Side-chain changes in a minibinder for a bacterial Roadblock/LAMTOR2 domain

The target is a bacterial Roadblock/LAMTOR2 domain-containing protein: MADINDICSEIVRNVDGALGCAVVDLNSGLLLGVSHNVPYFTQSYLDAVAAAAVDMFRGRTVTAVEDMISNMRGSPKKHMIKEVQMTTDNTMHFMIVLPDKPNSLVVLVTSKKVNLGMGWSSLRMALPKLNPLCP

The starting binder has 65 residues: SKKYDLDDYDYSLIVKADGEEYELYYSEKTETLLMVYIENREQKLVEVQNPESYLIKLKGIDENQ

Structure prediction before any mutation:
Amino acid sequence: MADINDICSEIVRNVDGALGCAVVDLNSGLLLGVSHNVPYFTQSYLDAVAAAAVDMFRGRTVTAVEDMISNMRGSPKKHMIKEVQMTTDNTMHFMIVLPDKPNSLVVLVTSKKVNLGMGWSSLRMALPKLNPLCP
Amino acid sequence: SKKYDLDDYDYSLIVKADGEEYELYYSEKTETLLMVYIENREQKLVEVQNPESYLIKLKGIDENQ
């Protein structure tokens, strides 16, 4: 029976340039599963990254963005942001909230030479497998 | 219309909310986050107040690659 770590590993294997994939509980900030090929990713380091991902989806900065979007639409709403693609100096980050599990977040980190379509496709293909395993 | 020099911004994000996409740009130097949208065929930028420092934590992963 595949667990969350196994599914993360599948994503990392299927995406050229992938560095790691994790599933984060947005309520607790804990890693539900992870797979990576980066030797310096200690548990402490991964825990800090998970906390940063929670801040990205539930922190004050994203809440301000959601408030602006809600005001433009004339309807207050929170937790509307489900997907984020972030480009940094050296990496690409793909982040998606599970459709039926609004507090379970999947994060894929890759090199910037990644095929964007493959990154998103691999994540989306994993969602049905992850959904029954996440809270 | 205000013009922006996006070369001064270190991070770009595409944020998807209910089927709509929004572009955001973050500058570590000025600690500002801008949201870009189109209104009446004119590009608009809005500064998001008090952006959190967690973008710096994610950059730390980037630097240790």

The site has three parts. An exposed target strand, Lys82 to Thr87, pairs backbone to backbone with the binder's first strand. A target helix bearing Val65, Met68, Ile69, Met72 and Arg73 lies against the binder's sheet. The binder's helix covers a largely nonpolar surface formed by target Tyr45, Val49, Ala52, Met56 and Met86.

All structures, and all verdicts on whether binding rises, falls or holds, come from computation rather than measurement. Each mutant is made from the parent sequence, meaning the best design so far, and replaces it only by outperforming it.

1. Ile61 to Met changes a residue of the binder's helix that rests against target Tyr45 and Val49, with a backbone hydrogen bond to Tyr45. The mutant matches the parent sequence in silico and is set aside. Methionine makes the same contacts, so its extra reach appears to go unused here.

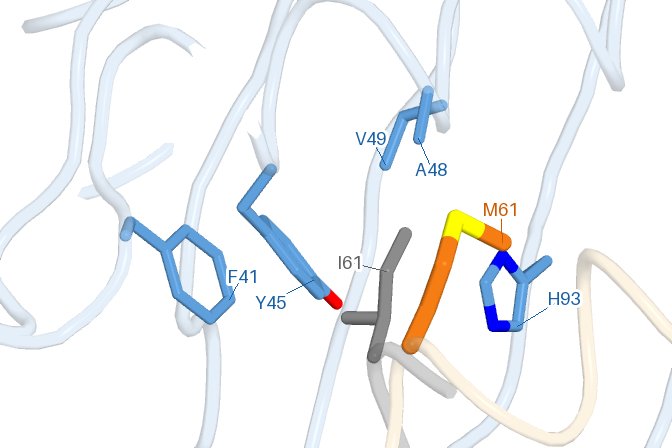
Ile61 to Met, with the old side chain gray, the new one orange, and target residues, including Tyr45, Val49 and His93, blue. The close-ups each come from a single predicted structure, whose polar contacts are dashed; the text follows the consensus of the predictions, so the two can differ.

2. Met35 to Phe alters the binder's third strand where it meets target Met68, Ile69 and Met72. In silico the mutant outperforms the parent sequence, and the change is kept. The ring preserves those contacts and also reaches target Val65. A less flexible hydrophobic side chain probably fits this nonpolar helix face better than methionine does.

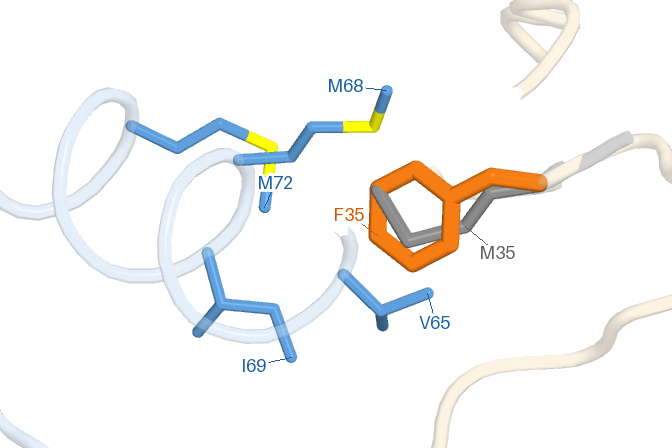
Met35 to Phe, with target Val65, Met68, Ile69 and Met72.

3. Glu63 to Gly removes a binder loop side chain that has no lasting contact with the target. Computed performance is level, so the parent sequence stands. Glycine grazes target Tyr40 and Tyr45, while binder Ile14 and Val46 lose their packing against target Gln85 and Met68, respectively. The glutamate seems dispensable.

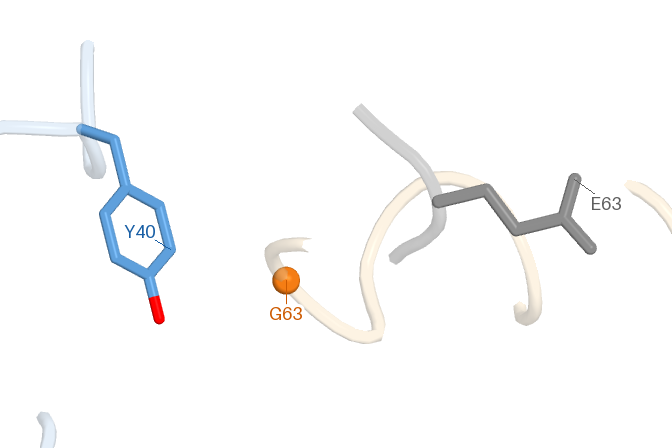
Glu63 to Gly near target Tyr40, with the old binder laid onto the new pose.

4. Ser12 to Lys and Lys57 to Ser are made together. Binder Ser12 pairs through its backbone with target Thr87, and Lys57, in the binder's helix, has no steady partner. The pair outperforms the parent sequence in silico and is carried forward. Lys12 keeps the pairing, while Ser57 touches target Ala52 and hydrogen-bonds to target Asp55. Nearby, binder Ser53 gains hydrogen bonds to target Asp55 and Thr61, although binder Asp62 loses its bond to target Thr91. A small residue at 57 may let the helix settle closer, but neither change is tested alone.

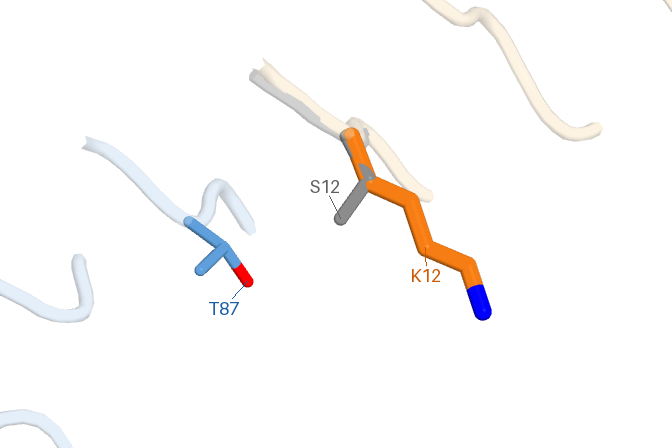
Ser12 to Lys, beside target Thr87.

5. Gly60 to Ile adds a branched side chain where the binder's helix only brushes target Ala48. The result is a tie in silico, and glycine stays. Isoleucine lies against target Ala48 and Val49, but binder Leu13 loses contact with target Met56, as does binder Tyr54 with target Asp55. The gains and losses may cancel.

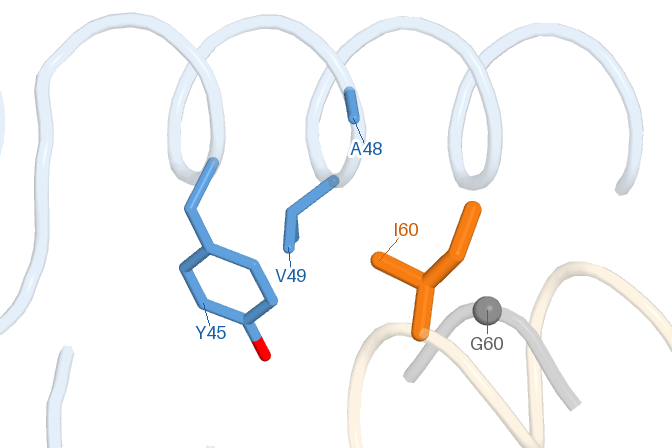
Gly60 to Ile, with target Tyr45, Ala48 and Val49.

6. Asn40 to Asp, at a binder loop position with no steady target contact, accompanies Gly60 to Ile, where glycine skims target Ala48. This mutant performs about as well as the parent sequence in silico, and neither change is kept. Asp40 finds no partner, and Ile60 rests on target Ala48 alone. Binder Tyr54 again parts from target Asp55, suggesting another even trade.

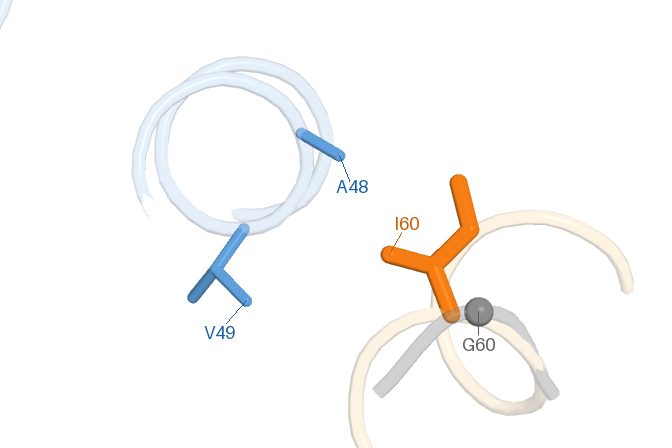
Gly60 to Ile, with target Ala48 and Val49.

7. Leu45 to Ile changes a residue in the binder's fourth strand that makes no sustained contact with the target. The mutant outperforms the parent sequence in silico and takes its place. Isoleucine is equally uninvolved in the interface. Elsewhere, binder Asp62 is no longer close to the like charge of target Asp89, and binder Ile61 loses touch with target His93. The contacts do not clearly explain the gain, though a beta-branched residue may steady the strand.

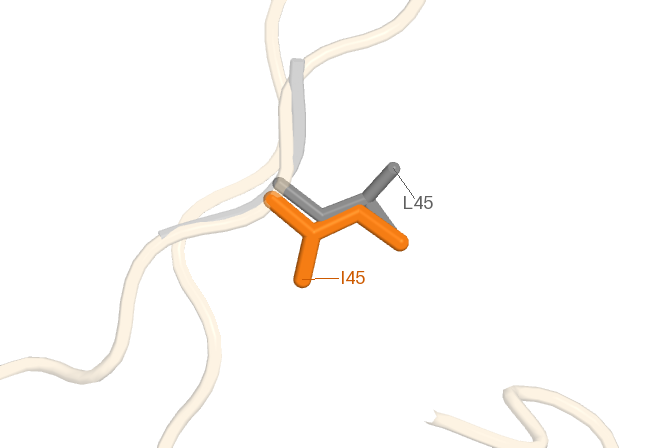
Leu45 to Ile, with no target residue close enough to be drawn.

8. Tyr26 to Ala, Ile61 to Met and Glu63 to Gly are combined. Binder Ile61 touches target Val49 and Ala52, whereas Tyr26, in the binder's second strand, and Glu63 lack steady target contacts. In silico the combination outperforms the parent sequence, and all three changes are retained. Met61 now extends to target Met56, Met86, His93 and Met95, with backbone hydrogen bonds to target Tyr45 and His93. Ala26 stays out of contact, Gly63 makes only glancing contact, and binder Asp62 gains a hydrogen bond to target Thr88. Deeper burial of Met61 is a plausible reason. However, the changes at 61 and 63 were each neutral alone in earlier backgrounds, so no single change can take the credit.

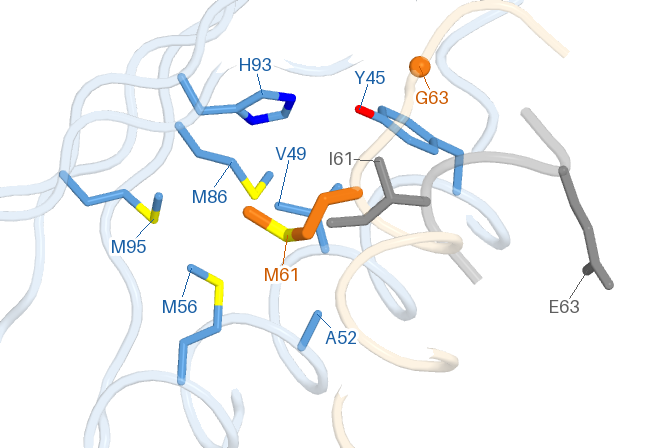
Ile61 to Met and Glu63 to Gly, with target residues including Tyr45, Met56, Met86, His93 and Met95.

9. Lys12 to Gly, Asp18 to Ser and Tyr37 to Arg affect separate binder contacts. Lys12 pairs with the backbone of target Thr87, the loop residue Asp18 forms salt bridges with target Arg73 and Lys77, and Tyr37, in the third strand, leans on target Met72. The mutant underperforms severely in silico and is dropped. No reliable bound arrangement emerges, so its contacts cannot be read. Glycine may loosen the pairing strand, serine gives up a complementary charge, and arginine may be repelled by the target's basic patch.

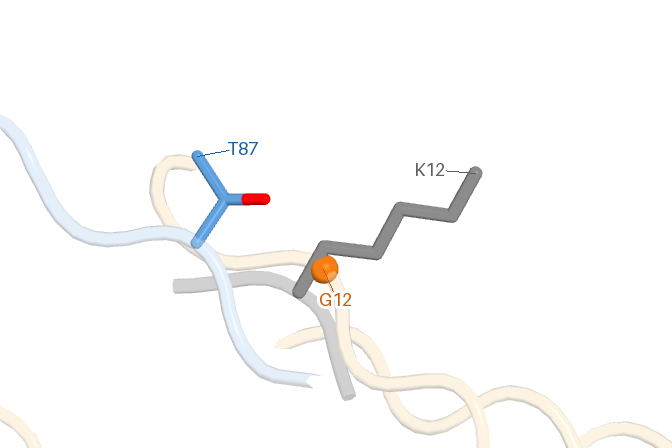
Lys12 to Gly, beside target Thr87.

10. Ile14 to Val comes with Leu58 to Tyr and Asp62 to Tyr. In the binder's first strand, Ile14 pairs with and rests against target Gln85; in its helix, Leu58 touches target Met56 and Asp62 hydrogen-bonds to target Thr88. By a wide margin, the mutant underperforms the parent sequence in silico, and it is discarded. Val14 keeps only the backbone pairing. Both tyrosines reach target His93, but the bond to Thr88 disappears and binder Ser57 loses target Ala52 and Asp55. The large rings may push the helix out of its seat despite making contacts of their own.

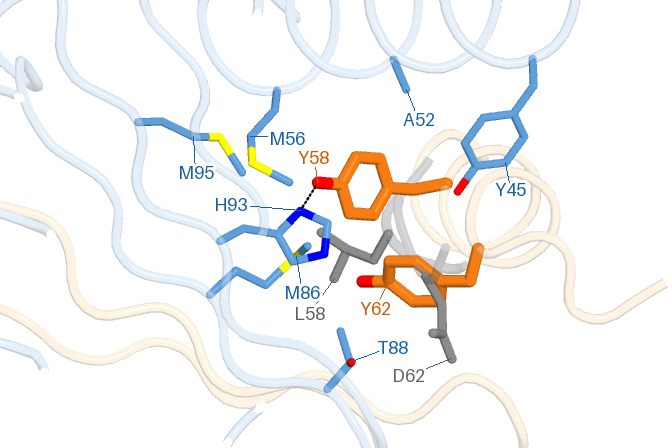
Asp62 to Tyr and Leu58 to Tyr, with target residues including Ala52, Met56, Thr88 and His93.

11. Tyr22 to Gln and Phe35 to Asp replace aromatic residues on the binder's sheet. Tyr22 touches target Ile69 and hydrogen-bonds to target Arg73, while Phe35 covers target Val65, Met68, Ile69 and Met72. The parent sequence far outperforms this mutant in silico and stays. Gln22 retains only Ile69, and Asp35 only Met68. Placing a carboxylate against a nonpolar surface is probably costly, and the lost hydrogen bond may add to the penalty.

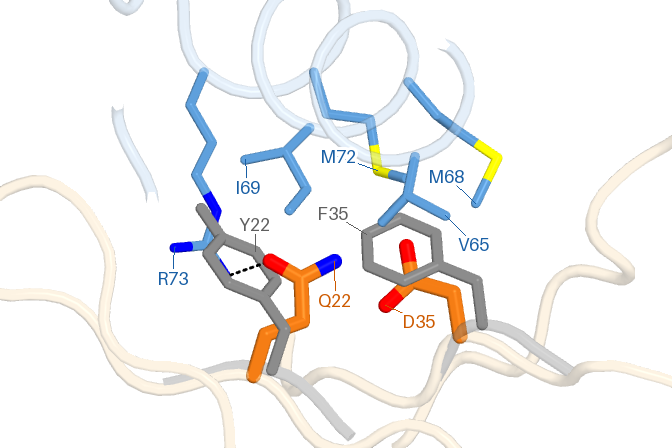
Phe35 to Asp and Tyr22 to Gln, with target Val65, Met68, Ile69, Met72 and Arg73.

12. Lys16 to Arg, Tyr37 to Phe and Ser57 to Thr are made together. Binder Lys16 pairs with target Lys82 and Glu83, near the like charge of target Arg124. Tyr37 touches target Met72, and Ser57 meets target Ala52 and Asp55. The mutant underperforms in silico and is not kept. Those contacts all survive, and Arg16 adds a salt bridge to target Glu83 and contact with target Trp120. Binder Met61, however, loses its contact with target Val49 and its backbone bond to target Tyr45. Threonine's branching may disturb the binder's helix, though the cause is not isolated.

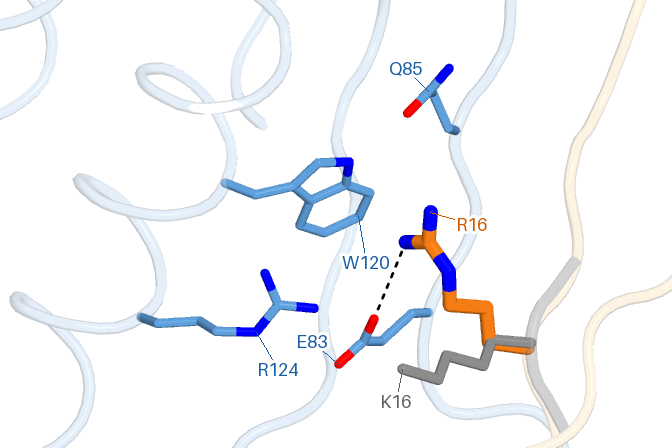
Lys16 to Arg, with target Glu83, Gln85, Trp120 and Arg124.

13. Tyr22 to Gln is paired with Val48 to Gly. Binder Tyr22 engages target Ile69 and Arg73, and Val48, in a binder loop, lightly touches target Thr61, Val65 and Met68. In silico the mutant greatly underperforms, leaving the parent sequence in place. Gln22 again lacks the bond to Arg73, Gly48 has no steady contact, and binder Phe35 loses target Met72. Both mutants with Gln22 fare badly, which suggests that the tyrosine matters, although a more flexible loop could also contribute here.

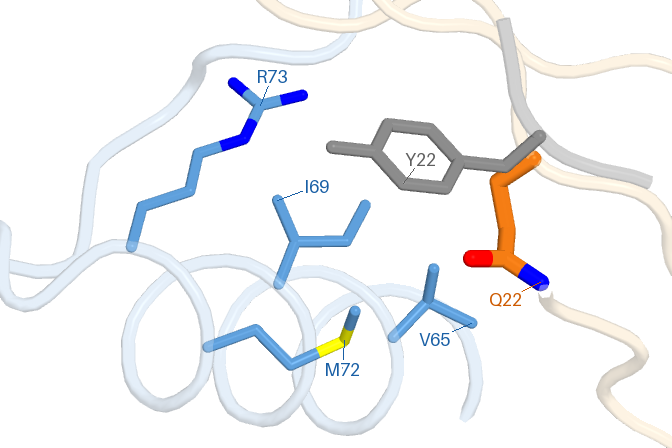
Tyr22 to Gln, with target Val65, Ile69, Met72 and Arg73.

14. Gly60 to Ile is made in the current binder helix, where glycine lies just within reach of target Tyr45, Ala48 and Val49. The mutant outperforms the parent sequence in silico and succeeds it. Ile60 nestles against target Ala48, Val49 and Ala52 and makes a backbone hydrogen bond to target Tyr45. Binder Met61 trades packing against target His93 for target Ala53. The same change was neutral in mutants 5 and 6, so the changes adopted since, perhaps the neighboring Met61, may position the helix to use the added bulk.

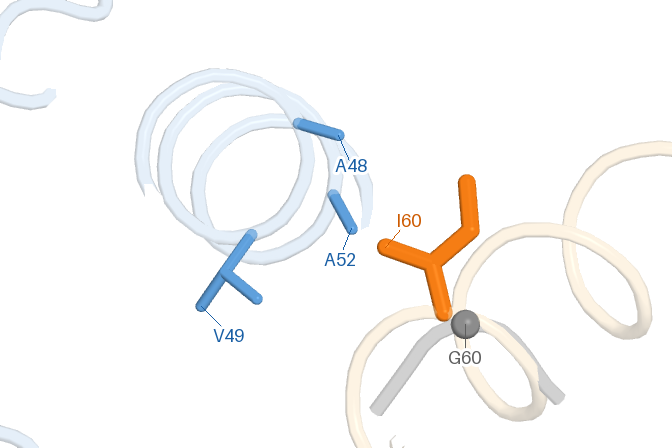
Gly60 to Ile, with target Ala48, Val49 and Ala52.

15. Ala17 to Arg lengthens a side chain in the binder's first strand that touches target Met80 and Ile81. Mutant and parent sequence are on a par in silico, so alanine remains. Arginine forms a salt bridge with target Glu66 and lies along target Ile69 and Met80, but binder Lys16 loses a salt bridge with target Glu83. One ion pair may simply substitute for the other.

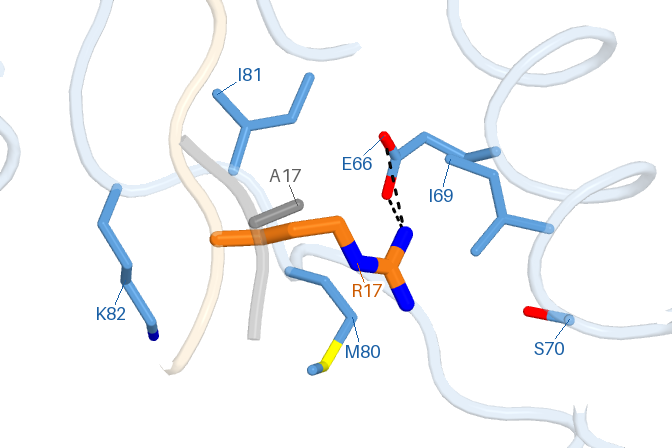
Ala17 to Arg, with target residues including Glu66, Ile69, Met80 and Ile81.

16. Lys16 to Arg is combined with Phe35 to Leu. Binder Lys16 pairs with the target strand and forms a salt bridge with its Glu83, while Phe35 spans the target helix from Val65 to Met72. Performance in silico is essentially unchanged, and neither change is adopted. Arg16 reproduces the lysine's contacts. Leu35 touches only target Met68, but binder Leu24 and Val48 now meet target Val65, and binder Val46 meets target Met68. These neighbors may compensate for the smaller hydrophobic residue.

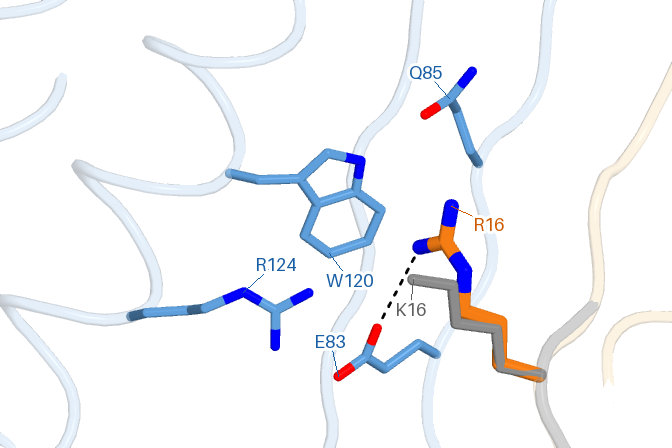
Lys16 to Arg, shown with target Glu83, Gln85, Trp120 and Arg124.

The best design is mutant 14, which far outperforms the starting binder in silico and has a confidently predicted interface. It carries Ser12 to Lys, Tyr26 to Ala, Met35 to Phe, Leu45 to Ile, Lys57 to Ser, Gly60 to Ile, Ile61 to Met and Glu63 to Gly.

Its sequence is: SKKYDLDDYDYKLIVKADGEEYELYASEKTETLLFVYIENREQKIVEVQNPESYLISLKIMDGNQ

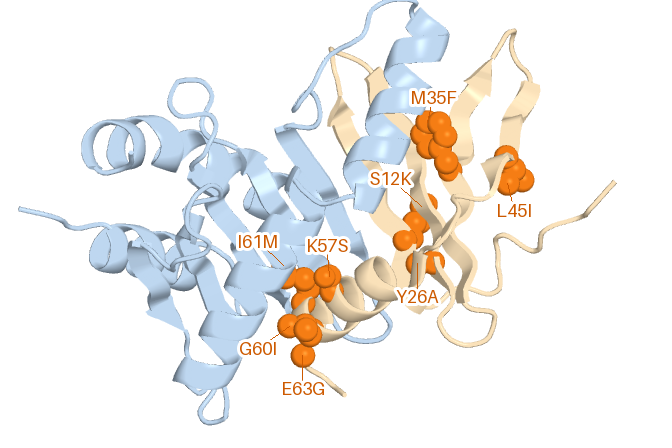
The final complex, with the target pale blue, the binder pale orange, and side chains that differ from the start as orange spheres.

For this target, the predictions favor a binder whose residues 12, 14 and 16 pair with the backbone of the exposed target strand. Nonpolar side chains at binder positions 13, 15 and 17 cover target Met80, Ile81, Val84 and Met86, and an acidic residue at 18 faces target Arg73 and Lys77. Against the target helix, they favor tyrosine at 22, which offers both packing and a hydrogen bond to target Arg73, and a hydrophobic residue at 35. Phenylalanine is preferred there to methionine, and leucine is tolerated alongside Arg16.

In the binder's helix, the favored pattern is a small hydrogen-bonding residue at 57 for target Asp55, leucine at 58, isoleucine at 60 over target Ala48 and Val49, methionine at 61 reaching toward target Met56, Met86 and Met95, and aspartate at 62 for target Thr88. The predicted value of positions 60 and 61 depends on the surrounding sequence.

The predictions disfavor combinations that put glycine in the pairing strand while making the surface near target Arg73 more positive, place a charge at 35, shorten Tyr22 to glutamine, or crowd 58 and 62 with aromatic rings. Each of these warnings rests on mutants with several changes, so it applies most firmly to the combinations tested.